Today's target is a PaaI family thioesterase from Oceanidesulfovibrio, and the sequence shown may be just one domain of it.

Target sequence: MVSSDYLNALLRGDLHVNRLFAFLGVEVVVLEPEECVLGLVIRPELLQGAGIMPGGIAATLLDEAMAHVVLAGMQNSQSTATVELSVRFLAPVAESEHVTARARPLKRGKRVVTVEAELLKDDGTIAAKGMASFLVT

Starting nanobody, numbered straight along the chain as shown: QVQLVESGGGLVQAGGSLRLSCAASGITSKIYFMGWYRQAPGKERELVAGIFLRNGLTYYADSVKGRFTISRDNAKNTVYLQMNSLKPEDTAVYYCAALRLGTRVKRYWGQGTQVTVSS

A model of the two together, with the target as the first chain:
Amino acid sequence: MVSSDYLNALLRGDLHVNRLFAFLGVEVVVLEPEECVLGLVIRPELLQGAGIMPGGIAATLLDEAMAHVVLAGMQNSQSTATVELSVRFLAPVAESEHVTARARPLKRGKRVVTVEAELLKDDGTIAAKGMASFLVT
Amino acid sequence: QVQLVESGGGLVQAGGSLRLSCAASGITSKIYFMGWYRQAPGKERELVAGIFLRNGLTYYADSVKGRFTISRDNAKNTVYLQMNSLKPEDTAVYYCAALRLGTRVKRYWGQGTQVTVSS
């Protein structure tokens, strides 16, 4: 369950309310019902053995950006869960690169919210694209 | 649309300190990240320190943790890099960069300032 206190803490930069964001080093750049943007600089701890960001980290950033755009449009008493997530990986991301995961809703149904997101490198390259559906209860 | 001006580089002996400054001007309202990159001869440019301007979250490369501190003055659109306990390995051209959120993310670079650490 997510409260307005949680979302406000993220907007203030208090990452203690989300241990995954704190662990990864995520910045909440935008958190609104129509858009969520998360920023991240890729540290060596986030690299696989070939020296690039693993697809799983890219998928995590996309899923979190999409989930938080859903949360930003929800009432305090509501909860949400990811029902499906699909990701296409388009370009590698290297150490020390800055990326943003930018998510927006495609459709806000009564029980299901469909969301899209893209992972962008700071040179404009689209590193990955994602779509997901979320149940809202 | 954004101009970045670095200052503060120079020659310093090992163990010494320098403070770099980077002032942003132009269309600065949606800059959300600023950072310092460095490039030594024959090496790729690397991010050594960065700061997210909304929440103040910082990043440091392992090679500079505990020695370098990034800070900001949002009123002046300026970031600083305090470099302590400098080593010859820190010798490089240091570049300021800024990321601005518009329709797409756009990265802006400064001209670079030389830091030379003598042994």

Every structure here is a computed model, and every verdict on binding is a computed prediction that no experiment has confirmed.

## Step 1: F52->W

The first mutation is F52->W, in CDR2 of the binder. It underperforms the starting design in silico, so the start remains the current lead.

One large aromatic side chain replaces another, so aromatic character is kept and what changes is mainly size. The model gives no dependable placement of the binder on the target, either before or after the change, so there are no contacts to compare. A reasonable inference is that the extra bulk of tryptophan is unwelcome at this position.

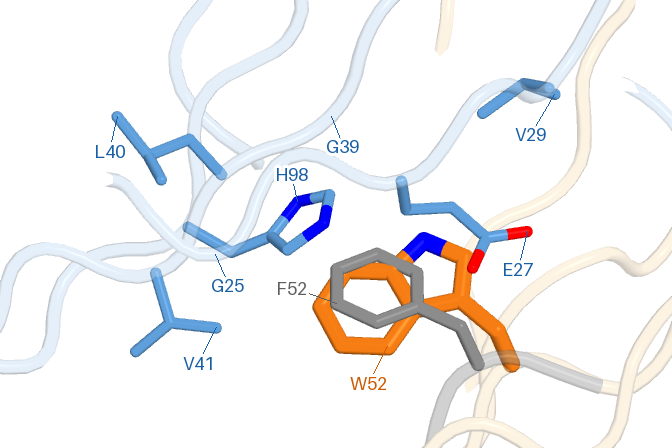
F52->W, with the old side chain in gray, the new one in orange and target residues in blue, including E27, G39, L40 and H98. Only one of the repeated predictions is pictured each time, with dashes for its possible hydrogen bonds; the discussion ignores those that don't recur across predictions.

## Step 2: Y59->K

The next mutation, Y59->K, sits near the end of CDR2. The modelled interaction gets weaker, and the current lead is still the starting design.

Tyrosine offers an aromatic ring with a hydroxyl group, while lysine offers a flexible chain with a positive charge. Neither version has a trustworthy pose, so we can't say which target residues are involved. The loss of the aromatic ring may be what hurts, but that is inferred from the chemistry alone.

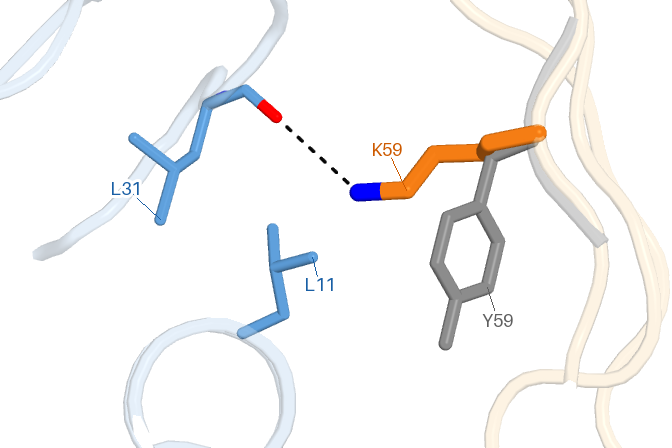
Y59->K, with the old binder laid onto the new pose and target residues L11 and L31 drawn.

## Step 3: F33->P with N55->R

Two mutations arrive together: F33->P in CDR1 and N55->R in CDR2. The pair is predicted to be deleterious, and neither mutation is kept.

At 33 an aromatic side chain gives way to proline, and at 55 a small polar one gives way to a long, positively charged one. Once more, the model can't place the binder reliably before or after. Proline restricts the backbone, so it may disturb the shape of CDR1. Since the two changes are made at once, their separate effects stay unknown.

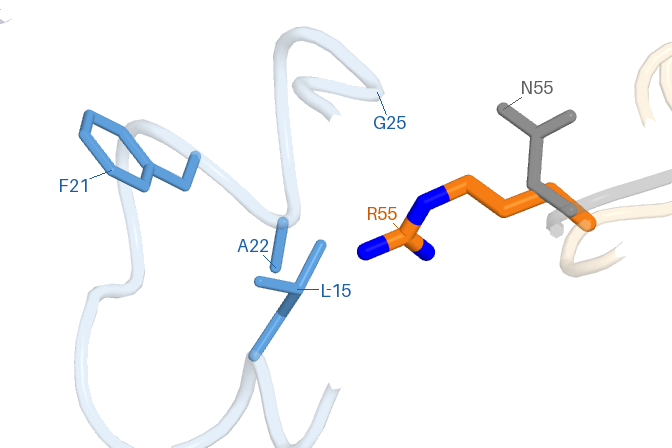
N55->R, with the old binder laid onto the new pose and target residues L15, F21, A22 and G25 drawn.

## Step 4: Y32->K

Here CDR1 changes at a single position, Y32->K. The variant is inferior by the score, and the lead keeps its tyrosine.

This is the same swap as in step 2, now in a different loop: an aromatic ring with a hydroxyl is traded for a charged, flexible chain. There is still no firm pose on either side of the change, so no contact can account for the result. The likeliest reading is that position 32 benefits from an aromatic side chain.

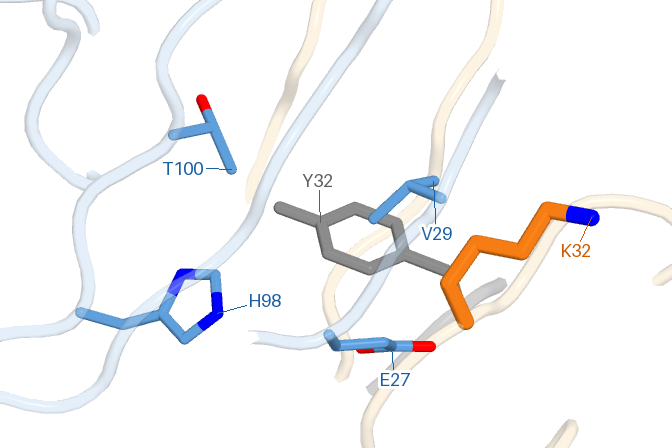
Y32->K, shown with target residues E27, V29, H98 and T100.

## Step 5: Y59->V with K106->F

Position 59 returns, this time as Y59->V, together with K106->F in CDR3. The double mutant is predicted to bind more weakly than the current lead, which stays as it is.

Valine is smaller than tyrosine and has neither ring nor hydroxyl. At 106, a positive charge is replaced by a hydrophobic ring. The binding pose is uncertain in both designs, so the contacts are silent. Losing the ring at 59 would fit both this step and step 2, although here K106->F could equally be responsible.

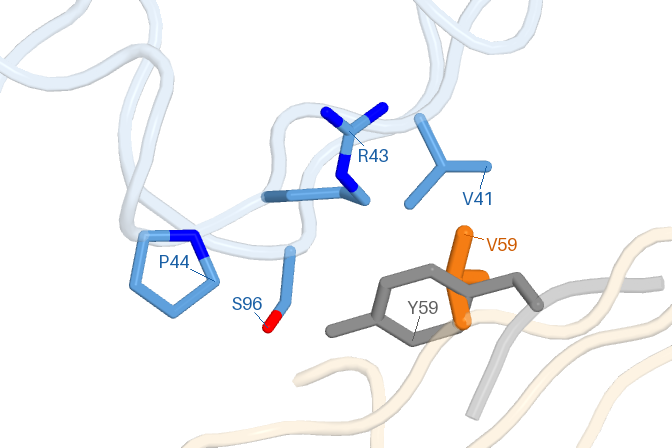
Y59->V, shown with target residues V41, R43, P44 and S96.

## Step 6: F52->N

Now we are back at position 52 in CDR2, with F52->N. By the score this variant is inferior too, and F52 stays.

Asparagine is small and polar where phenylalanine is large, aromatic and hydrophobic. The model again fails to commit to a placement with either residue. Taken with step 1, the result suggests that 52 prefers an aromatic side chain, but not one as large as tryptophan.

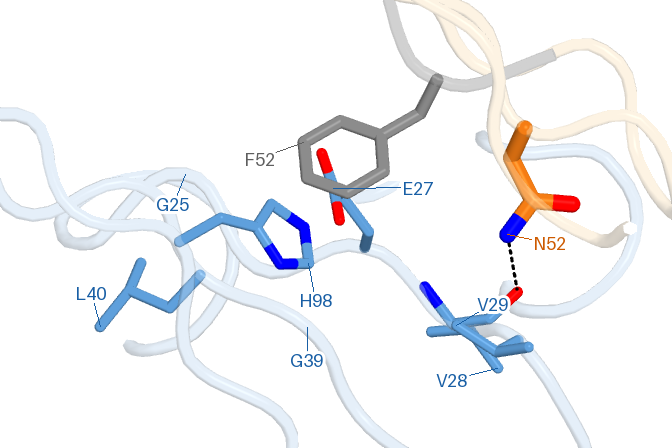
F52->N, shown with target residues E27, V29, G39, L40 and H98.

## Step 7: R104->W

This mutation is in CDR3: R104->W. It underperforms in silico, and the arginine is retained.

A long, positively charged side chain becomes a bulky aromatic one. No reliable pose exists for either version, so the contacts can't tell us why. Either the lost charge or the added bulk could matter, and nothing here separates them.

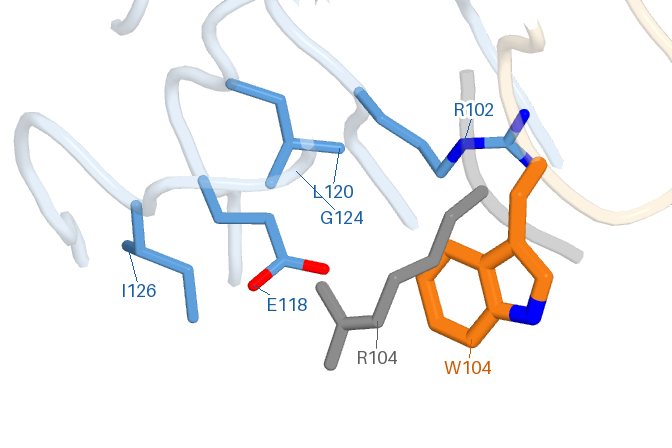
R104->W, shown with target residues R102, E118, L120, G124 and I126.

## Step 8: F33->W with R107->S

Two mutations again: F33->W in CDR1 and R107->S in CDR3. This pair outperforms the current lead by a large margin in silico, and both mutations are carried forward.

The model also now settles on a credible pose, so from here we can talk about contacts. W33 lies against the target's V41 and H98, both in strands. The side chain of S107 hydrogen-bonds to the backbone of D122, in a target loop. Tryptophan's broad aromatic surface plausibly suits a valine and a histidine. We have no earlier contacts to compare, though, and the two mutations can't be credited separately.

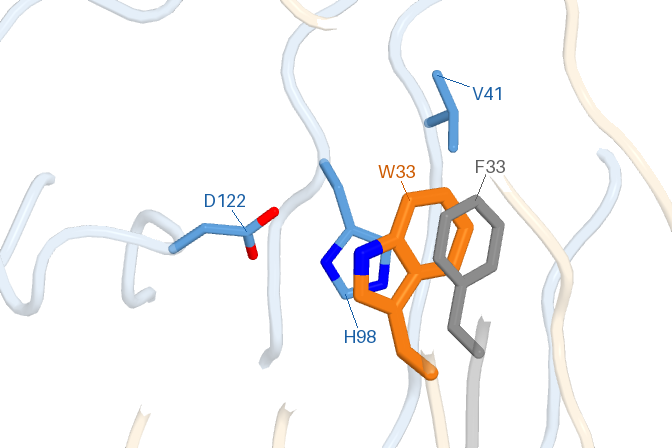
F33->W, shown with target residues V41, H98 and D122.

## Step 9: V105->I

One CDR3 residue changes, V105->I. It is predicted to be beneficial, and I105 joins the current lead.

In the previous lead, V105 touches only L120 of the target. I105 keeps that contact and also reaches T100 and R102, on neighboring parts of the strand surface. Isoleucine is hydrophobic like valine but slightly larger, so the simplest inference is that it covers a little more of the target.

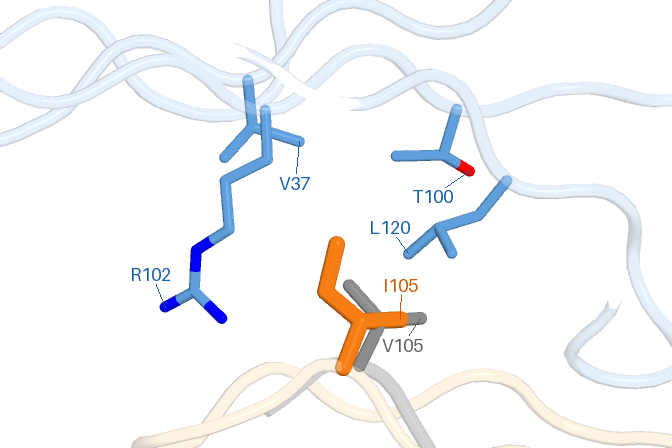
V105->I, shown with target residues V37, T100, R102 and L120.

## Step 10: L57->N

In CDR2, L57->N swaps a hydrophobic side chain for a polar one. The modelled interaction gets stronger, and N57 is kept.

L57 has no lasting contact with the target. N57 lies against E27, a strand residue, and hydrogen-bonds to it. Nearby, the binder's R54 also picks up a contact with V29. Asparagine's side chain can form hydrogen bonds and leucine's can't, which probably explains why this spot beside an acidic residue favors the change.

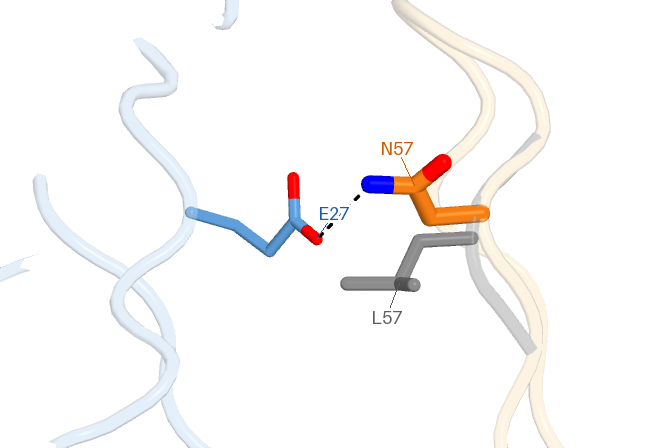
L57->N, shown with target residue E27.

## Step 11: F52->Y with N55->S

Two CDR2 mutations come together, F52->Y and N55->S. The double mutant is superior by the score and becomes the current lead.

F52 already rests against E27, G39 and H98. Y52 keeps all three, adds V29, and gains hydrogen bonds to H98 and to the backbone of L40. At 55, serine preserves the hydrogen bond that asparagine makes to E27. Around them there is some trading: R54 gains a hydrogen bond to the backbone of V28 but gives up its contacts with L11 and V29, while N57 keeps its hydrogen bond to E27 but no longer lies against it. Tyrosine's added hydroxyl is a plausible source of the improvement, though the pair was never split.

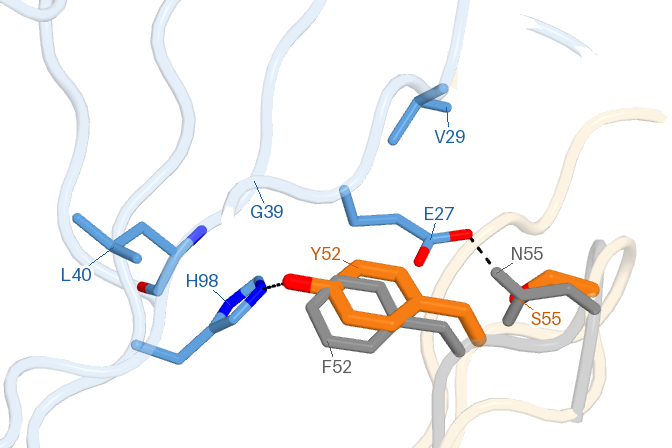
F52->Y and N55->S, shown with target residues E27, V29, G39, L40 and H98.

## Step 12: Y52->K with L99->E

This step combines Y52->K in CDR2 with L99->E in CDR3. The pair is predicted to bind much more weakly, and the current lead is unchanged.

Before the change, Y52 has the broad set of contacts we have just seen, and L99 sits against D122. Afterward the model no longer finds a dependable pose, so neither new residue has contacts we can trust. Glutamate at 99 would bring a negative charge toward the negatively charged D122, which may contribute. How the damage divides between the two positions is unknown.

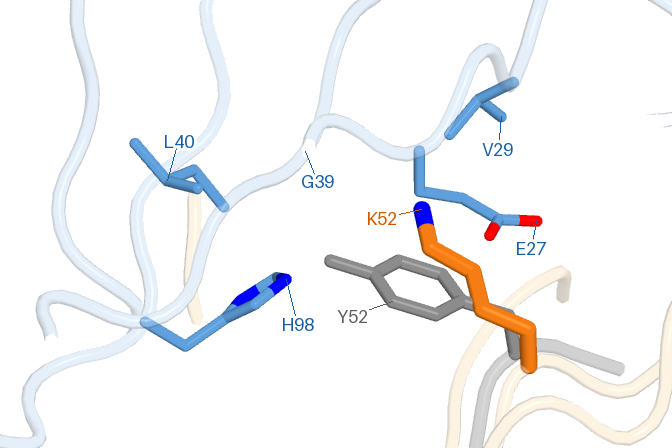
Y52->K, with the variant laid onto the earlier design's pose and target residues E27, V29, G39, L40 and H98 drawn.

## Step 13: S55->W with T103->R

Next come S55->W in CDR2 and T103->R in CDR3. Together they underperform the current lead in silico, and both are dropped.

S55 hydrogen-bonds to E27. W55 loses that bond and leans on R12 instead. At 103, the backbone hydrogen bonds to R102 and R104 of the target survive the change of side chain. Elsewhere, W33 gains a hydrogen bond to D122 and L101 a contact with V30, while R54 loses its bond to the backbone of V28. The missing link between 55 and E27 is a likely factor, but the arginine at 103 can't be excluded.

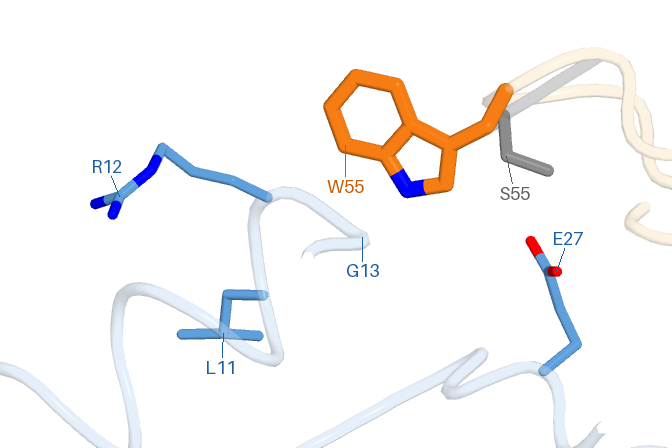
S55->W, shown with target residues L11, R12, G13 and E27.

## Step 14: L101->I

A small change in CDR3 follows: L101->I. It is predicted to be neutral, and the lead keeps its leucine.

L101 rests against V37, a strand residue of the target, and I101 does the same. The two side chains are equally hydrophobic in character and contain the same number of atoms, so a near-identical result is unsurprising.

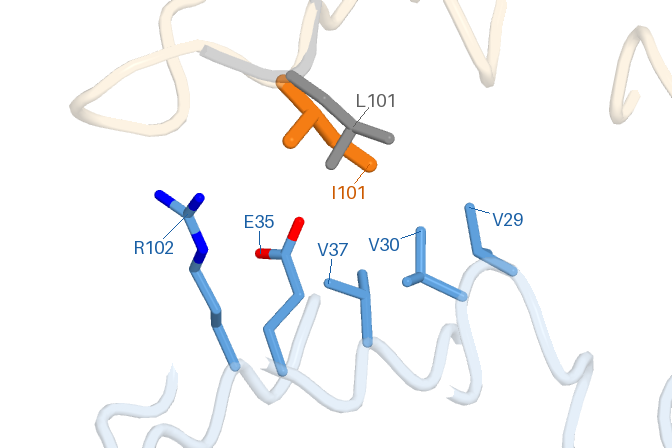
L101->I, shown with target residues V29, V30, E35, V37 and R102.

## Step 15: Y52->L with N57->H

Both mutations are in CDR2: Y52->L and N57->H. The modelled interaction gets far weaker, and the current lead stands.

Of all Y52's contacts, L52 keeps only the one with E27, and both hydrogen bonds disappear. N57's hydrogen bond to E27 goes as well, leaving H57 with little more than a graze against G13. S55 also loses its bond to E27. W33 gains a contact with E27, and R54 a hydrogen bond to the backbone of V29, yet these don't appear to compensate. Leucine has no polar group in its side chain to replace tyrosine's hydroxyl, which probably accounts for part of the loss.

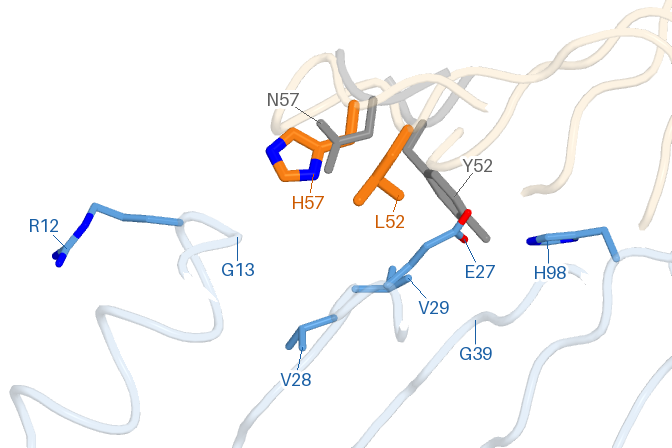
Y52->L and N57->H, shown with target residues R12, G13, E27, V28, V29, G39 and H98.

## Step 16: S55->K

Position 55 changes on its own, S55->K. The variant scores level with the current lead, so S55 stays.

The contacts change far more than the outcome does. Serine's single hydrogen bond to E27 becomes a salt bridge, and K55 also hydrogen-bonds to the backbone of L11 and V28 and touches R12 and G13. N57 regains its contact with E27. The contacts alone don't explain why all this brings no predicted gain. One possibility is that placing lysine beside R12, also positively charged, offsets the benefit.

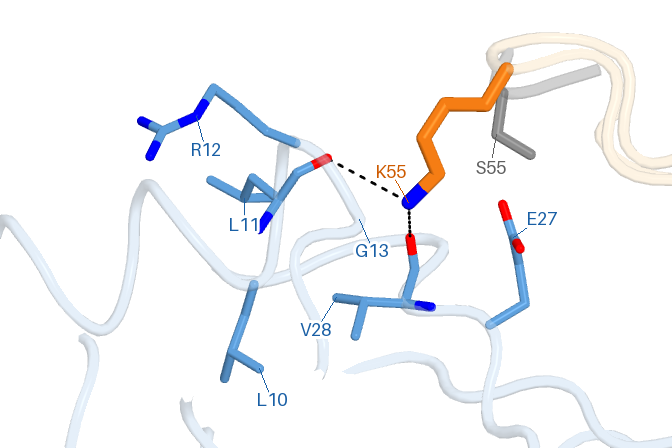
S55->K, shown with target residues L10, L11, R12, G13, E27 and V28.

## Where the lead ends up

The overall best is the design from step 11. It carries F33->W, F52->Y, N55->S, L57->N, V105->I and R107->S, and is predicted to bind far more tightly than the start.

Final design: QVQLVESGGGLVQAGGSLRLSCAASGITSKIYWMGWYRQAPGKERELVAGIYLRSGNTYYADSVKGRFTISRDNAKNTVYLQMNSLKPEDTAVYYCAALRLGTRIKSYWGQGTQVTVSS

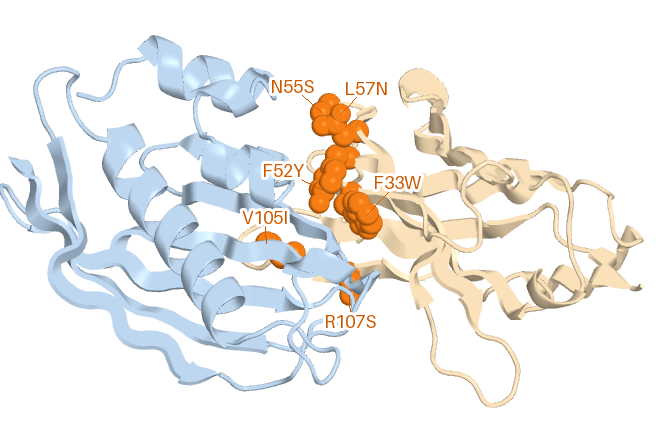
The whole final complex, with the target in pale blue, the binder in pale orange and the side chains that differ from the start as orange spheres.

## What this target wants from a binder

The predictions favor a nanobody that uses all three CDRs against a strand surface and the loop around D122.

At the center is position 52, which wants an aromatic side chain of moderate size that can also hydrogen-bond. Tyrosine fits that description. Tryptophan and asparagine each score below phenylalanine there, and lysine and leucine appear only in pairs that do much worse.

Around E27, small polar side chains do well. Asparagine at 57 improves on leucine by itself. Serine at 55 keeps a hydrogen bond to E27, and lysine there is an equal alternative. Tryptophan at 55 is best avoided, with the caution that it was tested alongside another mutation.

In CDR1, tyrosine at 32 contacts V29 and T100 and outscores lysine. Tryptophan at 33 covers V41 and H98, but its share of the credit can't be separated from that of serine at 107, which bonds to the backbone of D122. At 59, tyrosine reaches V41 and S96, and lysine is a poorer choice.

In CDR3, hydrophobic side chains suit 101 and 105. Leucine and isoleucine are interchangeable at 101, while isoleucine beats valine at 105. Leucine at 99 sits against D122, where an added negative charge looks risky, though that too was tested only in a pair.